The starting design is a 78-residue minibinder modelled against the cupin type-1 domain of the vicilin-like seed storage protein At2g28490 from Arabidopsis thaliana.

Target sequence: YNIYDKKDKPSFDNKYGWSIALDYDDYKPLKHSGIGVYLVNLTAGAMMAPHMNPTATEYGIVLAGSGEIQVVFPNGTSAMNTRVSVGDVFWIPRYFAFCQIASRTGPFEFVGFTTSAHKNRPQFLVGSNSLLRTLNLTSLSIAFGVDEETMR

Starting binder: SFDEDDYFINLDDFDIEEFKKYIIHLIKKFYKENGQEDLGDELEEMIEGMDDDEFEEFLKKNYPVEYKFLKFYQEYVQ

The two are predicted to dock like this:
Amino acid sequence: YNIYDKKDKPSFDNKYGWSIALDYDDYKPLKHSGIGVYLVNLTAGAMMAPHMNPTATEYGIVLAGSGEIQVVFPNGTSAMNTRVSVGDVFWIPRYFAFCQIASRTGPFEFVGFTTSAHKNRPQFLVGSNSLLRTLNLTSLSIAFGVDEETMR
Amino acid sequence: SFDEDDYFINLDDFDIEEFKKYIIHLIKKFYKENGQEDLGDELEEMIEGMDDDEFEEFLKKNYPVEYKFLKFYQEYVQ
């Protein structure tokens, strides 16, 4: 399956960027792997707005250009950013809020995987999930404990 | 105004007033989807009445994740 063949049915699209996602309804073998596939293209100086994935962790690799990945902890207590360019790999744990920013020098394109084969539904108002943080405090504490040094 | 596909933003055109409009859009969408559209409308009216300092304090208290992104964007575009 060529993910560029899905460009006529983007998940999100405007003059500053587009994204496409492949789930098991598009490509049945993904049901067996348990992953989804995504591709994002941003115009120079554009951003994919802050969001989080409530059901999956995200992994990405830069295909073209350069940019910045900004990450905020689920409770808003800390933030970090990382500059990335072609061939660099990044990952965003489930529930961590993040955005991707294209360099002003040119377009920024990256491809990756999510840890679910179901249709991905990112949440763009991350603070609206404050009840989930409260109800899942034990789960969030375990996640922080495992990845605390990476998040520093 | 923003629609469902307005999640890609040019940072050179994106100041605190545009960020406020974006946050209002997300709040209204969230509460409409949860059957609480009246609460979304009340929050919109309250936020539209805020000046920049009031809005930043509102975010810092109630939406700390979004506050961090606002502060980061303000530094990034400088």
């Amino acid at each position: 399956y060529n993910i560029y063949d899905k460009k006529d049915k983007p998940s999100f699209d405007n003059k500053y960027g587009w994204s496409i996602a492949l789930d098991y309804d598009d490509y049945k073998p993904l049901k067996h792997s348990g992953i989804g596939v995504y591709l994002v293209n941003l115009t120079a100086g554009a951003m994919m707005a802050p969001h989080m994935n409530p059901t999956a962790t995200e992994y990405g690799i830069v295909l073209a250009g350069s940019g910045e990945i900004q990450v905020v902890f689920p409770n808003g207590t800390s933030a970090m950013n990382t500059r990335v360019s072609v061939g660099d790999v990044f990952w965003i744990p489930r529930y961590f809020a993040f955005c991707q920013i294209a360099s002003r020098t040119g377009p920024f394109e990256f491809v990756g995987f999510t840890t679910s084969a179901h249709k991905n539904r990112p949440q763009f108002l991350v603070g609206s999930n404050s009840l989930l943080r409260t109800l899942n405090l034990t789960s969030l504490s375990i996640a922080f404990g495992v990845d605390e040094e990476t998040m520093r | 105004s923003f629609d469902e596909d307005d999640y890609f933003i040019n940072l050179d055109d994106f100041d605190i007033e545009e960020f406020k409009k974006y946050i209002i859009h997300l709040i209204k969408k969230f509460y409409k989807e949860n059957g609480q559209e009246d609460l979304g409308d009340e929050l919109e009216e309250m936020i539209e009445g805020m000046d920049d300092d009031e809005f930043e304090e509102f975010l810092k208290k109630n939406y700390p994740v979004e506050y961090k992104f606002l502060k980061f964007y303000q530094e990034y575009v400088q």

The binder holds on mainly through a short strand and its last helix. Along the strand and its flanking loops, Y7, I9 and L11 form backbone hydrogen bonds with target A49, M47 and G45, while F8 nestles among target residues including F12, Y16, W18, L42 and M48. From the last helix, F69 fills a largely nonpolar site around target P50, V72, F98 and C99. The first helix rests L26 against target F124 and L125, and binder D12 forms a salt bridge with target R104.

All structures and binding effects here are computed and would need experiments to confirm them.

## Variant 1

D5N+I9L+Y73F is predicted to bind better than the start and becomes the running best. In the last helix, Y73 has no steady contact, whereas F73 reaches target M47, P50 and C99. Dropping the hydroxyl plausibly suits this nonpolar patch, although no mutation is tested alone. L9 keeps the strand's hold on target M47, and loop residue 5 stays peripheral.

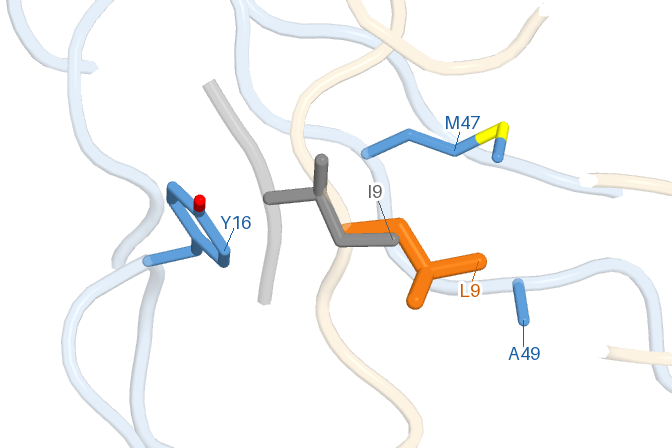
I9L beside target Y16, M47 and A49, with the old side chain gray, the new one orange and target residues blue. Here and below, any dashes link polar atoms that lie close in one sampled model; the text follows the consensus of the predictions, so the two can differ.

## Variant 2

With F8H+N10K+I27L, predicted binding is much weaker, and the variant is dropped. Of the target pocket around F8, the more polar H8 retains only Y16, and the pose shifts. K10 gains a hydrogen bond to the backbone of target A44 and L27 meets target L125, but these apparently cannot offset the vacated pocket.

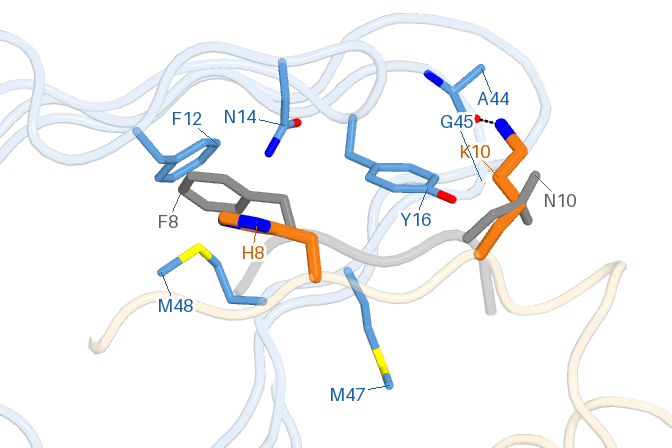
F8H+N10K among target F12, N14, Y16, A44, G45 and M48.

## Variant 3

The calculation favors N10L+F30Y, which is carried forward. On the strand, L10 keeps the asparagine's contact with target Y16 and adds target G45, suggesting that a nonpolar side chain covers this surface better. In the first helix, Y30 only grazes target L125 and S128, where F30 has no steady contact in the running best.

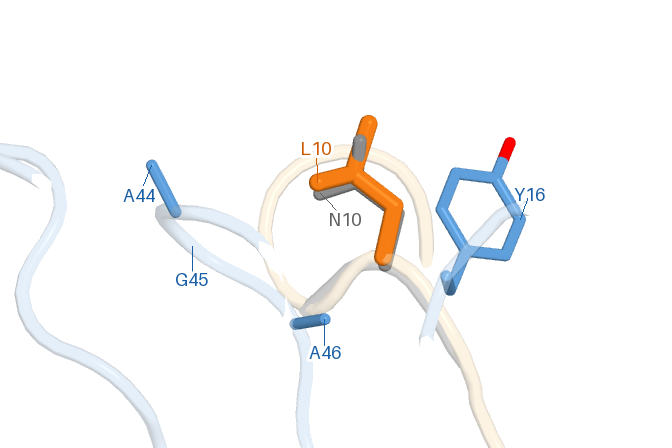
N10L with target Y16, A44, G45 and A46.

## Variant 4

For L11M+L26V, predicted affinity is lower, so both leucines stay. M11 reproduces the loop's contacts with target G45, M47 and I101. In the first helix, V26 still meets target F124 but loses L125, so its shorter reach may be the cost.

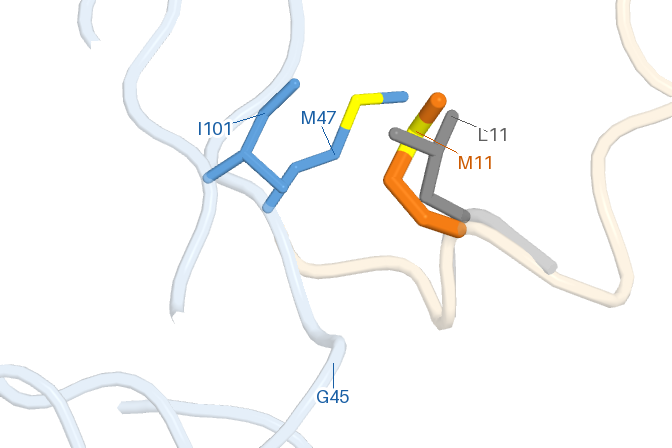
L11M next to target G45, M47 and I101.

## Variant 5

D6S+E42L leaves predicted binding about the same and is not adopted. S6 gives up the loop's hydrogen bond to target N14, which suggests that bond is dispensable. Position 42, in the second helix, has no steady target contact as either glutamate or leucine.

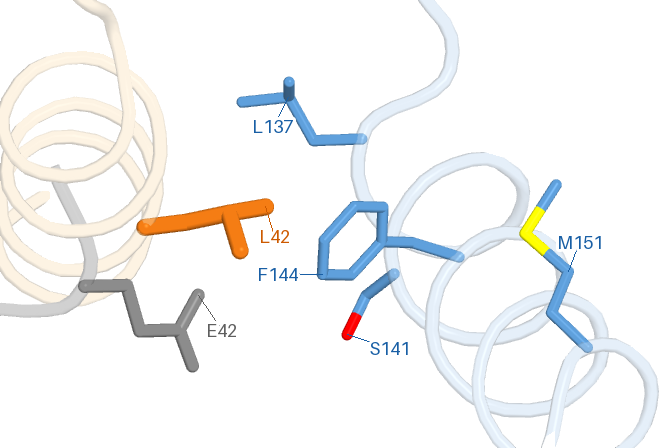
E42L with target L137, S141, F144 and M151.

## Variant 6

Y7L+Y30F+Y76L is strongly disfavored by the calculation and is set aside. L7 preserves the loop's contacts and adds target M48, while F30 meets target G127. Near the end of the last helix, L76 loses the tyrosine's packing against target E68, I101 and R104, keeping only a backbone hydrogen bond to R104. That is the clearest loss, but the contacts do not establish which mutation is responsible.

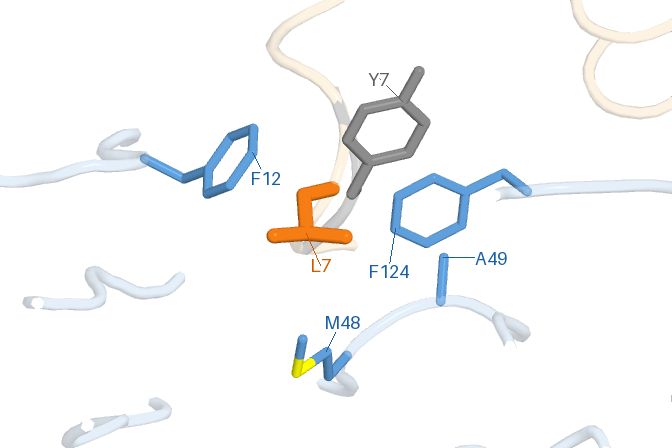
Y7L near target F12, M48, A49 and F124.

## Variant 7

F14M+Y63F+F72L has higher predicted affinity and takes over as the running best. Loop residue 63 keeps target L125 and trades G127 and S128 for L132, which binder Y30 and Y31 now also reach. A better hydrophobic cluster there may explain the gain. It comes even though M14 lets go of target M47 and the smaller L72 releases target M80 and N81.

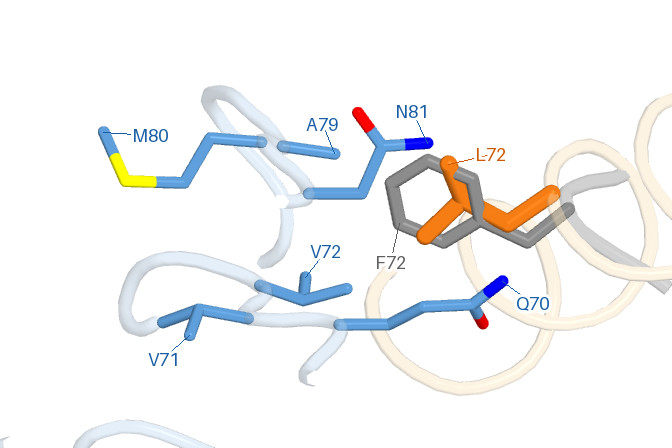
F72L alongside target Q70, A79, M80 and N81.

## Variant 8

F8L+N62F+E66K is predicted to bind far worse and is discarded. The binder cannot be placed reliably, so its new contacts are unknown. The mutations remove the strand's pocket-filling ring, add bulk beside target L131, and reverse the charge of a glutamate that hydrogen bonds to the backbone of target V126 and G127. Any of these could contribute.

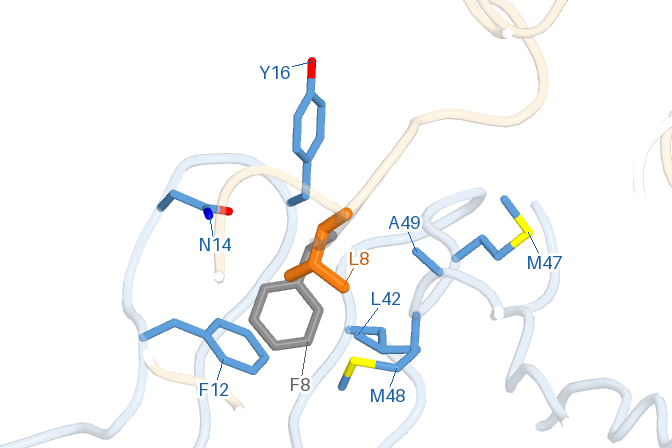
F8L with target F12, N14, Y16, L42 and M48.

## Variant 9

E42D+F69G+Y76N gives much lower predicted affinity, and the running best stands. F69 spans target P50, Q70, V72, A97, F98 and C99, whereas G69 merely brushes P50. Glycine probably leaves a cavity and may also loosen the helix. N76 loses the tyrosine's packing, and D42 is only marginally near target L137.

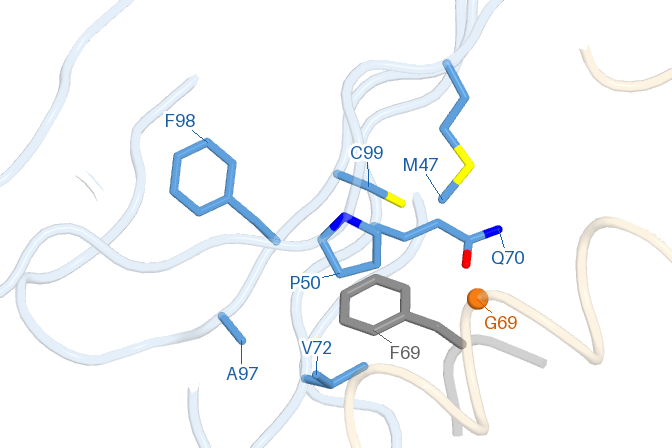
F69G facing target P50, Q70, V72, A97, F98 and C99.

## Variant 10

With L9V+I27V+F73Y, predicted binding is far weaker, so none is kept. The valines make much the same contacts as the residues they replace. Y73 still meets target M47, P50 and Q70 but loses C99. Together with variant 1, this suggests that the hydroxyl fits poorly here, though position 9 changes in both.

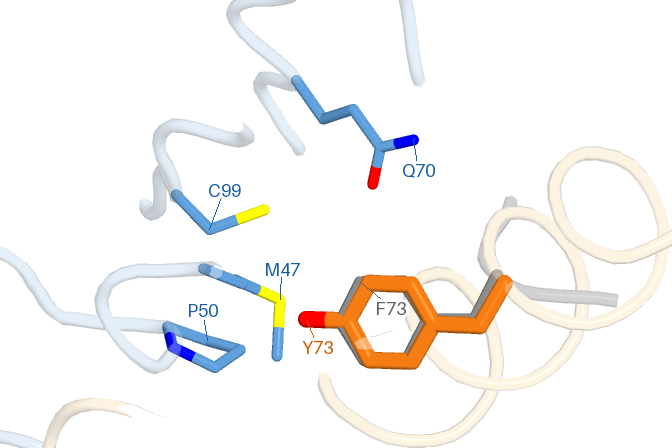
F73Y against target M47, P50, Q70 and C99.

## Variant 11

L9Q+L26T+E42L is heavily disfavored by the calculation and goes no further. Q9 retains its backbone hydrogen bond with target M47 but no longer packs against it. T26 leaves target F124 and L125 for V126. Putting polar groups at these greasy sites likely outweighs the new contact between L42 and target L140.

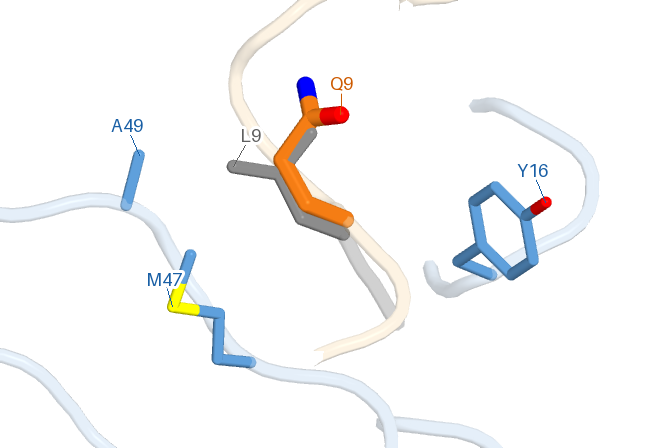
L9Q beside target Y16, M47 and A49.

## Variant 12

For L9A+L39F+F69N, predicted affinity is far lower, leaving the running best in place. No dependable pose emerges. Judging from the old contacts, alanine offers less surface to target M47, and asparagine is small and polar for the site F69 fills. The effect of enlarging L39, which lies against target N136, is unclear.

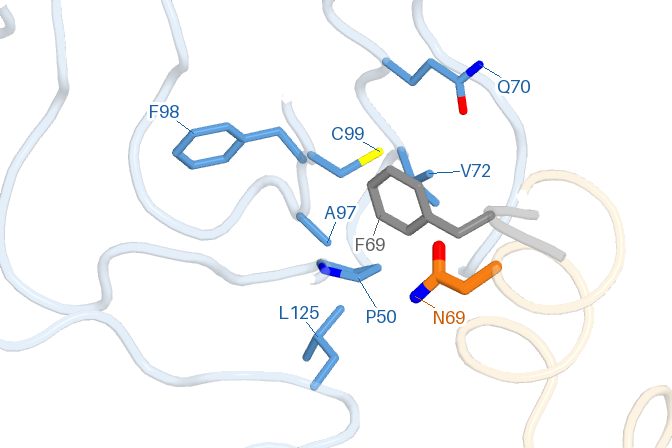
F69N with target P50, Q70, V72, F98 and C99.

## Variant 13

L39M+E57R+F69L is predicted to bind much worse and is not retained. L69 reaches only P50 of the target site, and neighboring binder residues V65, L72 and F73 lose contacts too. Hydrophobicity alone seems insufficient without the broad ring. M39 spreads over target L135, N136, L137 and L140 without rescuing the variant, and position 57 stays off the interface.

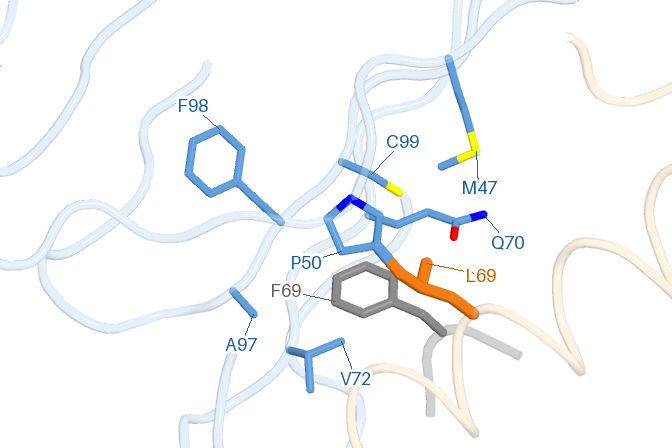
F69L amid target P50, Q70, V72, A97, F98 and C99.

## Variant 14

N5I+E42T+F73M makes predicted binding much weaker and is dropped. M73 holds target M47 and P50 but loses Q70 and C99, so a flexible chain appears to cover this patch less well than a flat ring. I5 has no steady contact, while T42 gains one with target L137.

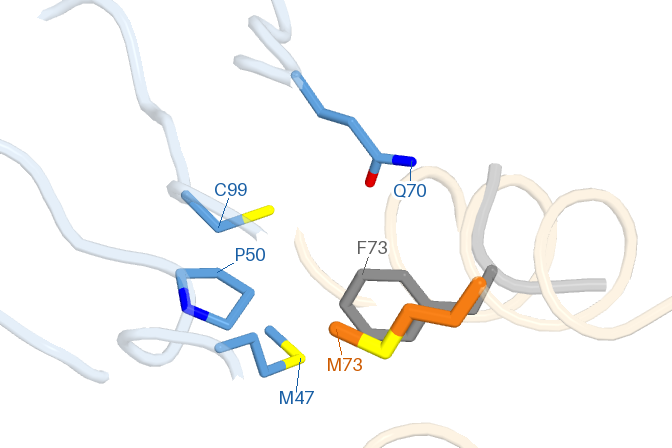
F73M near target M47, P50, Q70 and C99.

## Variant 15

L11W+M46Y is disfavored by the calculation, and the running best is unchanged. W11 keeps the leucine's contacts and extends to target R104, while binder Y76 stops packing there, possibly through crowding. In the second helix, Y46 loses the methionine's contact with target V146. Either change could matter.

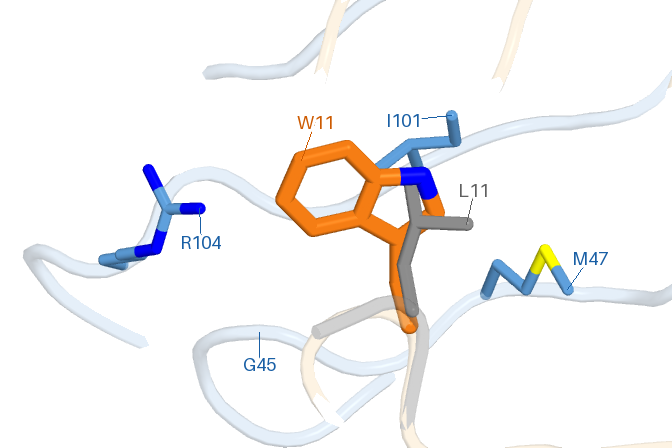
L11W with target G45, M47, I101 and R104.

## Variant 16

With F8L+F73G, predicted affinity is much lower, so both phenylalanines stay. L8 leaves the pocket and instead forms a backbone hydrogen bond with target A49, suggesting that the strand slips. G73 only skims target M47, Q70 and I101. Strand and helix each lose an aromatic anchor, and the costs cannot be separated.

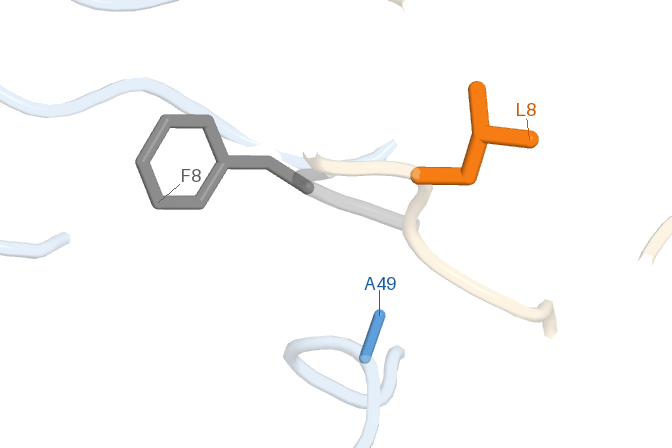
F8L near target A49, with the old binder laid onto the new pose.

## Variant 17

F58Y+Y76E is predicted to bind about as well as the running best and is not carried forward. Position 58 has no steady contact either way. E76 gives up packing against target E68, I101 and R104 and brings a like charge close to E68. The contacts do not explain this tolerance, which argues against blaming position 76 alone for variants 6 and 9.

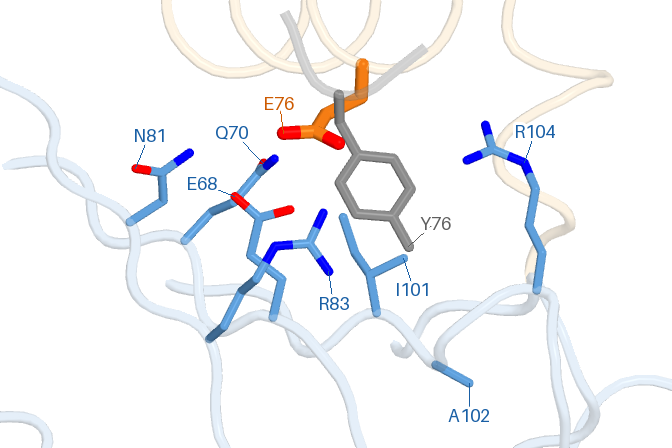
Y76E among target E68, R83, I101 and R104.

## Variant 18

L11I+I23F brings stronger predicted binding and becomes the running best. I11 preserves the loop's contacts and now also packs against target G45. In the first helix, F23 reaches target L125 where I23 has no steady contact, and binder I27 and Y30 settle against L125 as well. Closer nonpolar packing at either site could account for the gain.

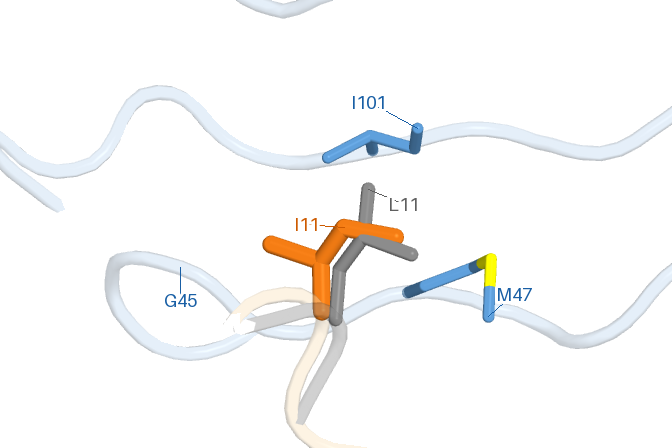
L11I against target G45, M47 and I101.

## Variant 19

L10N+Y30F+F63Y is predicted to bind worse, so these reversions are not kept. N10 loses target G45. F30 moves from target L125 and L132 to G127 and S128, and lacks the tyrosine's hydrogen bonds to target N129 and the R133 backbone. Y63 loses target S128 and F144 and only grazes L132. The result supports the earlier substitutions as a group.

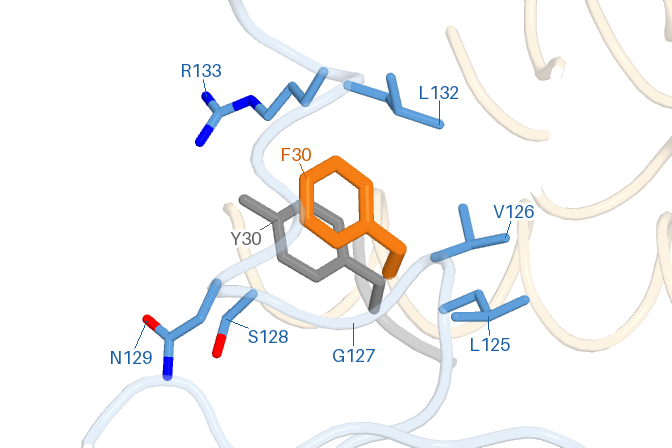
Y30F with target L125, G127, S128, N129, L132 and R133.

## The final design

Variant 18 is the overall best. It is predicted to bind far better than the start, with a confidently modelled interface, and carries D5N+I9L+N10L+L11I+F14M+I23F+F30Y+Y63F+F72L+Y73F.

Final binder: SFDENDYFLLIDDMDIEEFKKYFIHLIKKYYKENGQEDLGDELEEMIEGMDDDEFEEFLKKNFPVEYKFLKLFQEYVQ

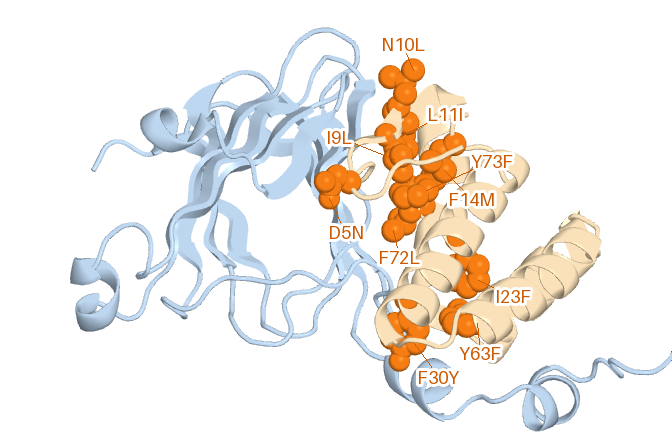
The final complex, with the target pale blue, the binder pale orange and side chains that differ from the start as orange spheres.

## What this target wants

The predictions favor phenylalanine at binder positions 8, 69 and 73: F8 in the pocket around target F12, Y16 and W18, and the other two around target P50 and C99. Every variant that replaces one of these rings is predicted to bind far worse, though each also carries other mutations.

They also favor backbone pairing with target G45, M47 and A49, supported by aliphatic side chains such as binder L9, L10 and I11. The target surface around F124, L125 and L132 is best covered by large nonpolar groups, here binder F23, L26 and F63, with Y30 adding hydrogen bonds. Binder positions 6, 42, 58 and 76 appear more forgiving.

The changes to avoid, on these calculations, are smaller or more polar residues at the aromatic anchors or at binder positions 9 and 26, and probably excess bulk at 11. New contacts along the second helix do not make up for a lost anchor in any variant modelled.